# A nanobody on the helical face of a bacterial thermonuclease

The surface covered by this nanobody belonged to a bacterial thermonuclease family protein. It consisted of a helix with nonpolar side chains exposed among charged and polar ones, the loop leading into it, and the end of a second helix with its following loop.

Target sequence: MDEFLYHYEARLVSVYDGDTIRVDLSLGFNIWQLNKPIRLYGIDTPELRGVEREQGLVVRDIVEQRLRQADRLIIETHKDSTGKYGRLLGTVHYRVAEQWHNLNQELLDEGLAAAYLE

Starting nanobody sequence: QVQLVETGGGLVQAGGSLRLSCAASGSTSSLIFMGWFRQAPGKEREFVATINLRRGKPYYADSVKGRFTISRDNGKNMVYLQMHSLKPEDTAIYYCAAAEYDRAAGAFRFKYWGQGTQVTVSS

Computed backbone of the complex, before any changes:
Amino acid sequence: MDEFLYHYEARLVSVYDGDTIRVDLSLGFNIWQLNKPIRLYGIDTPELRGVEREQGLVVRDIVEQRLRQADRLIIETHKDSTGKYGRLLGTVHYRVAEQWHNLNQELLDEGLAAAYLE
Amino acid sequence: QVQLVETGGGLVQAGGSLRLSCAASGSTSSLIFMGWFRQAPGKEREFVATINLRRGKPYYADSVKGRFTISRDNGKNMVYLQMHSLKPEDTAIYYCAAAEYDRAAGAFRFKYWGQGTQVTVSS
Repeated sequence: MDEFLYHYEARLVSVYDGDTIRVDLSLGFNIWQLNKPIRLYGIDTPELRGVEREQGLVVRDIVEQRLRQADRLIIETHKDSTGKYGRLLGTVHYRVAEQWHNLNQELLDEGLAAAYLE
Repeated sequence: QVQLVETGGGLVQAGGSLRLSCAASGSTSSLIFMGWFRQAPGKEREFVATINLRRGKPYYADSVKGRFTISRDNGKNMVYLQMHSLKPEDTAIYYCAAAEYDRAAGAFRFKYWGQGTQVTVSS
């Protein structure tokens, strides 16, 4: 039963960096929250500034490419608390070729992100 | 302590091909990514391609996808960038880079860099 809660159809708006994206979230009944910032739950990716810039560019490009090819996007939101900067914490699920993928886990498994414990 | 040496740069006409090579020496067992960045005059350095050394998985910037192929030779600590269908906008200094996990940052970091090799694509 609980697996049907906290999962929202979404449309990609933009990718800011490897662990922060913006989406339009469907609330059902043709109601949408627009341009919502989503922080990828449980992971940390390199910053786009300073000494981390080069690795940050790599991860951002990968995230954008994967989410752009998806025909469906679902945000699994975590805990009702917002992140430190007022962003929703989420696991990003995307579908390509009728297969669902967990973006957060893929970035961890590929060495592109580190685990982030809160 | 890793040294990276690039070879294979040069002058080529638009539509042509080049192959860049990067040899890694030193304490290479800690490396998790090797790849290529490039910098054109007056621009910031940009990502081109990288390969996960443990999984063998390649990653490409959108601007080079389908035209460039990154590969590795595990036995020689070598990484190659095969470039096809070159365009004048590909003109840049190409830098080999290698990344380790940085415990202080909690992330991978391109810590080692080659001297760069010039690629010039004439129209």

Every structure and outcome here reflects a computed view of the interface rather than a laboratory measurement. Numbering is sequential along each chain and follows no antibody scheme.

In the starting model, the binder's framework residues F37, F47 and W113 lay against target E54 and V58 on the main helix, while binder E44 formed a salt bridge with target R53. CDR3 met the same helix, and CDR1 and CDR2 reached target residues E110 to L112. Each variant was made from the best design so far and compared with it.

## The main helix and the neighbouring loop

If G106E/F110M were made, binding would probably be severely compromised, and the pair was dropped. Binder F110 had rested against target E54, Q55 and V58, with a backbone hydrogen bond to Q55, while binder G106 grazed target A114. The variant could not be placed reliably. Losing either the flat ring or the flexible glycine might have been responsible.

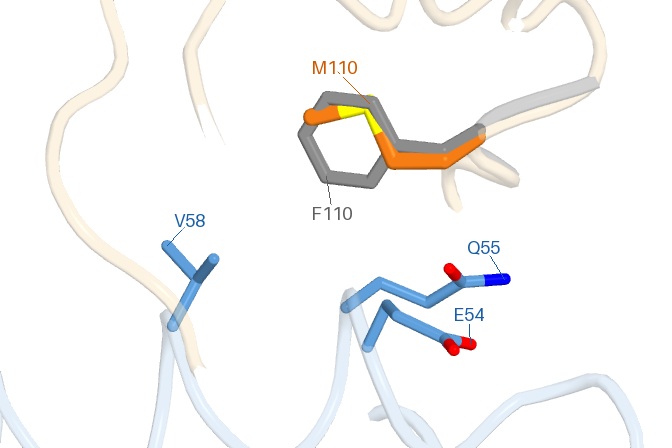
F110M is overlaid on the earlier pose beside target E54, Q55 and V58, with the old side chain gray, the new one orange and target residues blue. The close-ups each come from a single predicted structure, whose polar contacts are dashed; the text counts only contacts that most of the models share.

Adding N52Q to the binder was expected to make binding much weaker. N52, in CDR2, had donated a hydrogen bond to the backbone of target E110. Glutamine keeps the amide but carries it one carbon farther out, so a poor fit was plausible, although no dependable complex emerged to show it.

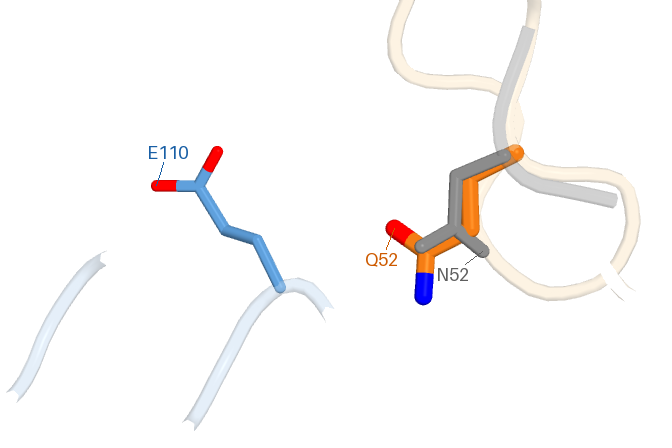
N52Q is superimposed on the earlier pose near target E110.

What F33M/R55F/Y101G/F110I did was sharply reduce predicted binding. Binder F33, in CDR1, had covered target G111 and L112, whereas binder R55 and Y101 made only glancing contacts. The rings at binder positions 33, 101 and 110 disappeared together and the placement became uncertain, so no single replacement could be blamed.

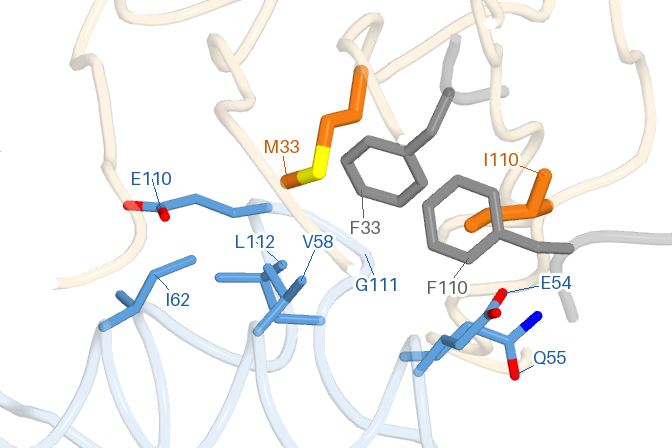
F110I and F33M are shown with target E54, Q55, V58, I62, G111 and L112.

In the model, F33K/K57R/R109G/F110N appeared to leave the binder far worse at binding the target. Binder K57 had lain against target E110, near the like charge of target R66, and binder R109 against target Q55. Arginine kept the positive charge at 57, while glycine removed the side chain at 109. No credible arrangement remained, perhaps also because polar groups now stood in for the interface phenylalanines.

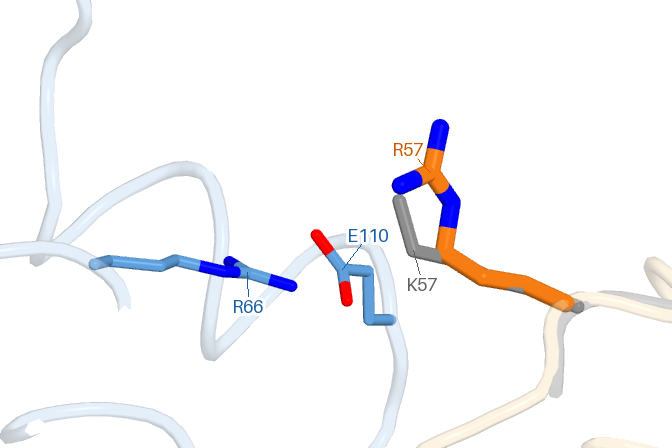
K57R is laid onto the earlier pose with target R66 and E110.

When Y101L/R109S was put into the binder, computed affinity fell steeply. These CDR3 residues had seemed modest contributors, Y101 brushing target A114 and R109 leaning on target Q55. Those contacts did not explain why the model could no longer settle on a complex.

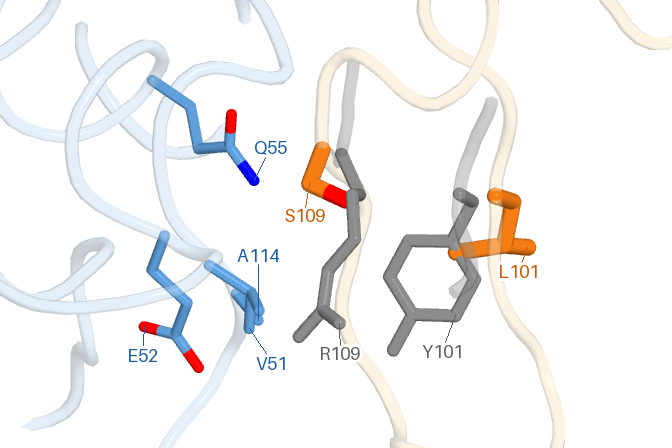
Y101L and R109S are overlaid on the earlier pose near target V51, E52, Q55 and A114.

Had N52S/F110Y been adopted, binding would probably have been badly compromised. Serine shortened the binder side chain that reached the backbone of target E110, and tyrosine added a hydroxyl to the ring lying on the main helix. Either could have disturbed the fit, but the modelled complex was too uncertain to tell. The starting sequence remained the best design so far.

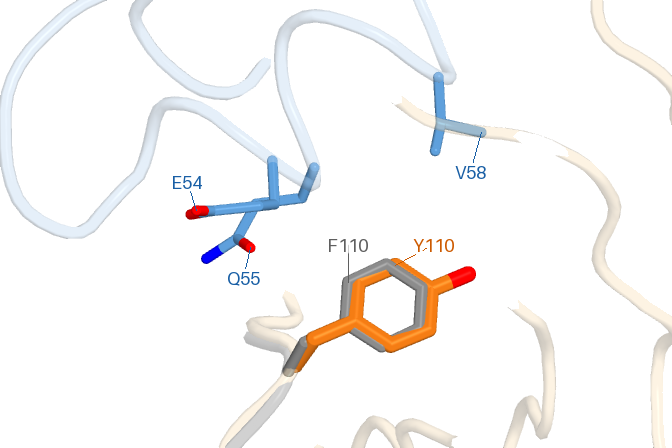
F110Y is superimposed on the earlier pose beside target E54, Q55 and V58.

## CDR3 and the surface around target P46

Adding A107F was predicted to make binding much tighter, and it was carried forward. Alanine at this CDR3 position had scarcely reached target P46, whereas phenylalanine lay against target T45, P46, E52 and A114. The ring probably covered surface that a methyl group left open, and proline is a good partner for an aromatic face. The gain came even though binder N52 lost its hydrogen bond to target E110, suggesting that this bond was dispensable.

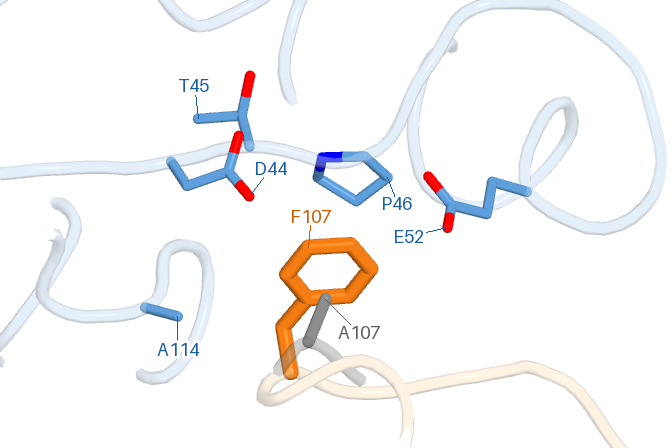
A107F is shown among target D44, T45, P46, E52 and A114.

The effect of Y59N/G106N/F107L/F110V was to reduce modelled binding greatly. Binder Y59, in CDR2, had contacted target I62 and L112 and hydrogen-bonded to target E110. Its ring and those of binder F107 and F110 all gave way to smaller side chains, and glycine 106 was lost too. Thinner packing was a likely cause, though the variant had no trustworthy placement.

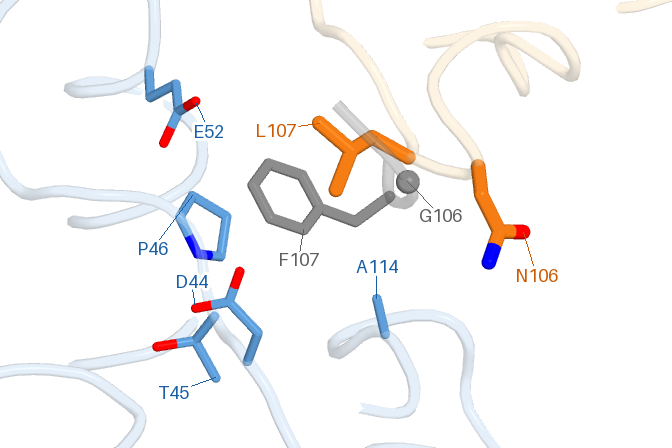
F107L and G106N are laid onto the earlier pose near target T45, P46, E52 and A114.

In the model, F108D alone left the binder far worse at binding. This CDR3 phenylalanine had nestled among target Q55, V59 and L112, bridging the main helix and the neighbouring loop. With aspartate, no convincing complex formed, presumably because a short, charged side chain is costly to bury against valine and leucine.

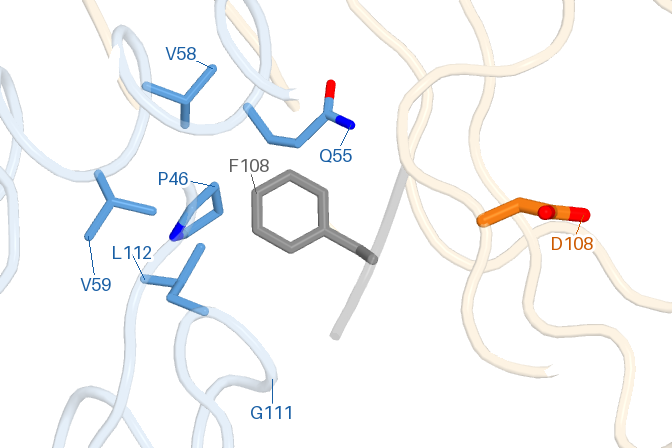
F108D is overlaid on the earlier pose among target P46, Q55, V58, V59, G111 and L112.

## The charged margins near target E52 and E110

When R55E/A105L was introduced, predicted affinity rose, and both replacements were kept. In CDR3, leucine settled against target E52, which alanine had only skimmed. In CDR2, arginine had grazed target D109 and E110, whereas glutamate made no persistent contact. Added packing at the margin offered an explanation, but the leucine was not tested alone.

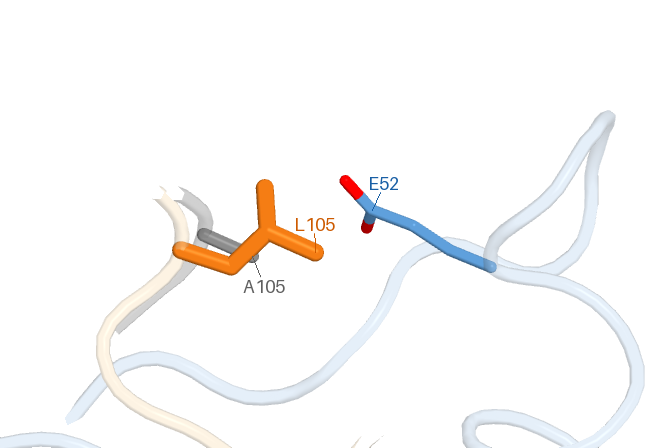
A105L is shown beside target E52.

If E55K were made, binding would probably be about the same, so the best design so far kept its glutamate. Lysine just reached target D109, and binder D62 gained contact with target Q65. That a charge reversal mattered so little suggested that binder position 55 was only loosely engaged in this setting.

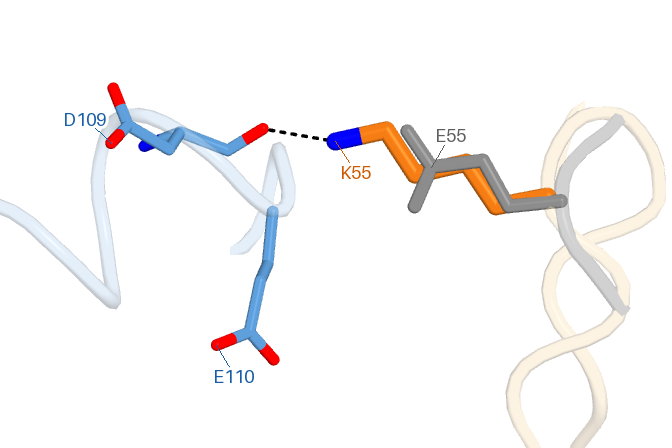
E55K is shown near target D109 and E110.

Adding T50K/F107L/R109S/F110L was expected to make binding far weaker. Binder T50 had lightly touched target V58, so lysine brought a long, charged side chain toward a nonpolar spot. CDR3 meanwhile exchanged rings for leucines and lost the arginine beside target Q55. The complex became ill-defined, and these possible causes could not be separated.

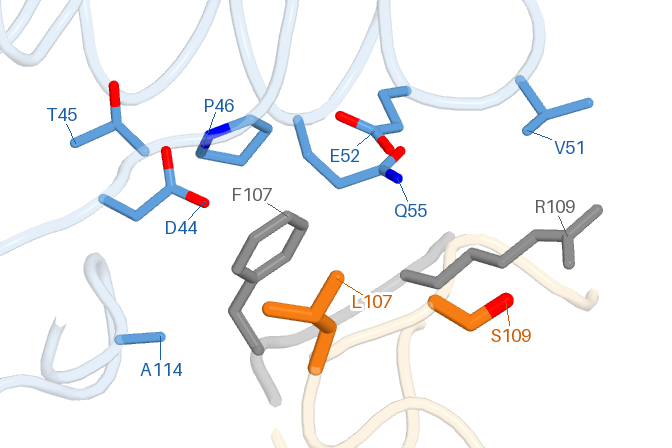
F107L and R109S are superimposed on the earlier pose near target T45, P46, E52, Q55 and A114.

What I32L/N52D/E55K/K57I did was boost predicted binding, and all four were carried forward. Binder K55 now formed a salt bridge with target E110, while binder I57 gave up its predecessor's contact there and merely brushed target Q65. Binder position 32 had no steady contact before or after. Elsewhere, binder F33 gained target I62, binder F47 gained target L57, and binder R54 hydrogen-bonded to the backbone of target E110.

There were apparent costs. Binder D52 sat near the like charge of target E110, and binder K55 near that of target R66. Binder Y59 lost its bond to target E110 and its contact with L112, and binder K65 lost its bond to target Q65. Since E55K alone had been neutral, the lysine may have become useful only once its neighbours changed.

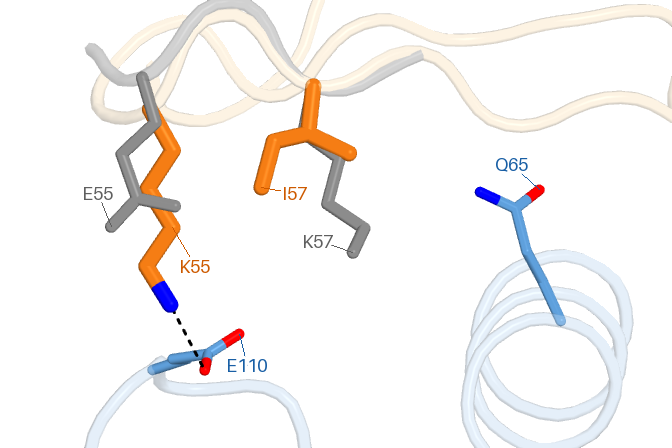
E55K and K57I are shown with target Q65 and E110, with the old binder laid onto the new pose.

In the model, K55R/Y101R appeared to leave the binder worse at binding, and it was not kept. Arginine 55 preserved the salt bridge to target E110, but arginine 101 lost the contact that tyrosine had by then made with target G111. Binder F33 also left target I62, and binder R54 lost its hydrogen bond. Recovered contacts, including binder Y59 with target E110 and binder L105 with target E52, apparently did not compensate.

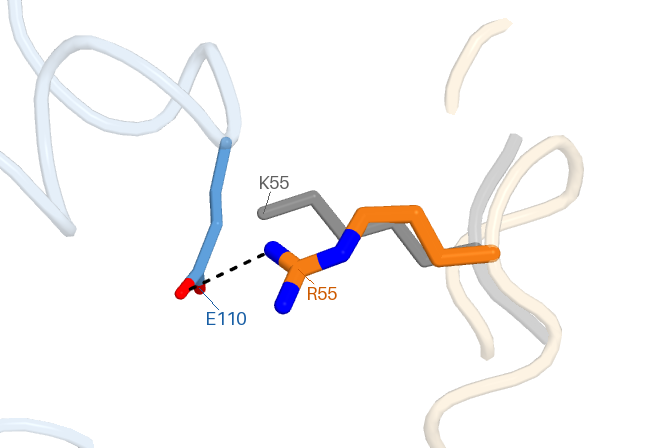
K55R is shown beside target E110, with the old binder overlaid on the new pose.

## The centre around target V58

When F108M was put into the binder, computed affinity roughly held, and phenylalanine was retained. Methionine kept the contacts with target V58 and L112 and a backbone-to-backbone hydrogen bond with target G111, but not the contacts with target Q55 and V59. Binder F37 gained target V58, while binder R54 and K55 loosened around target E110. Set beside F108D, this suggested that the site needed nonpolar bulk more than aromaticity.

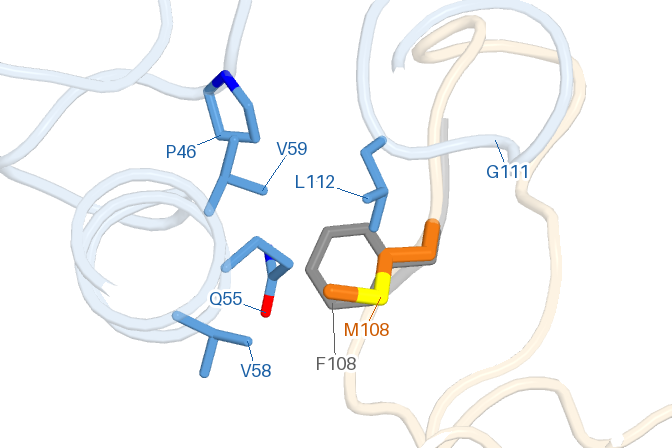
F108M is shown among target P46, Q55, V58, V59, G111 and L112.

If F110N were made, binding would probably be severely compromised. The binder's ring had spanned target E54, Q55 and V58, and without it the model found no reliable placement. Asparagine could in principle keep the backbone hydrogen bond to target Q55, so lost side-chain packing was the likelier cause. Because this replacement stood alone, it established the position's importance in the model.

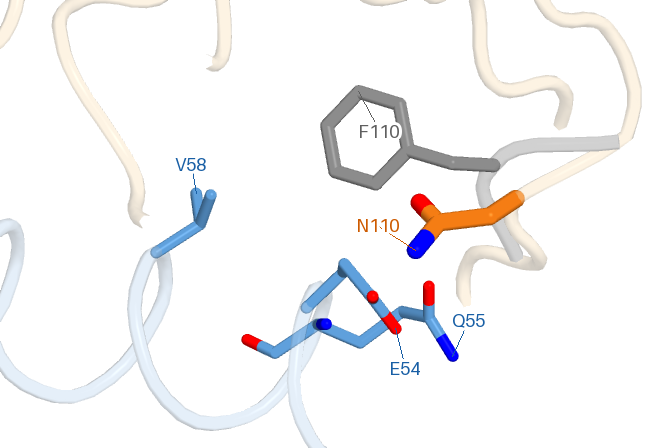
F110N is laid onto the earlier pose beside target E54, Q55 and V58.

## The interface as a whole

The best design overall carried I32L/N52D/R55K/K57I/A105L/A107F. It was predicted to bind far better than the starting nanobody, with a confidently modelled interface.

Final sequence: QVQLVETGGGLVQAGGSLRLSCAASGSTSSLLFMGWFRQAPGKEREFVATIDLRKGIPYYADSVKGRFTISRDNGKNMVYLQMHSLKPEDTAIYYCAAAEYDRALGFFRFKYWGQGTQVTVSS

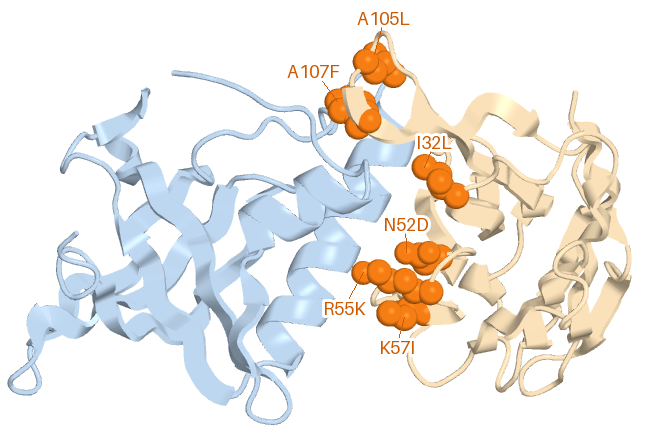
The whole final complex is shown with the target pale blue, the binder pale orange and side chains that differ from the start as orange spheres.

The predictions favored large nonpolar side chains in the binder's CDR3: phenylalanine at 107 over target P46, phenylalanine or methionine at 108 against target V58 and L112, and phenylalanine at 110 on the main helix. Binder F33, Y59 and Y101 surrounded this core, though they were changed only in combination. The framework contacts from F37, E44, R45, F47 and W113 were never tested.

At the margins, the predictions favored binder K55 facing target E110, in company with L32, D52 and I57. Binder L105 arrived in a favorable pair, although its packing on target E52 did not persist. They disfavored aspartate at binder position 108, asparagine at 110 and glutamine at 52, along with every combination that replaced binder F33, Y101, R109 or F110.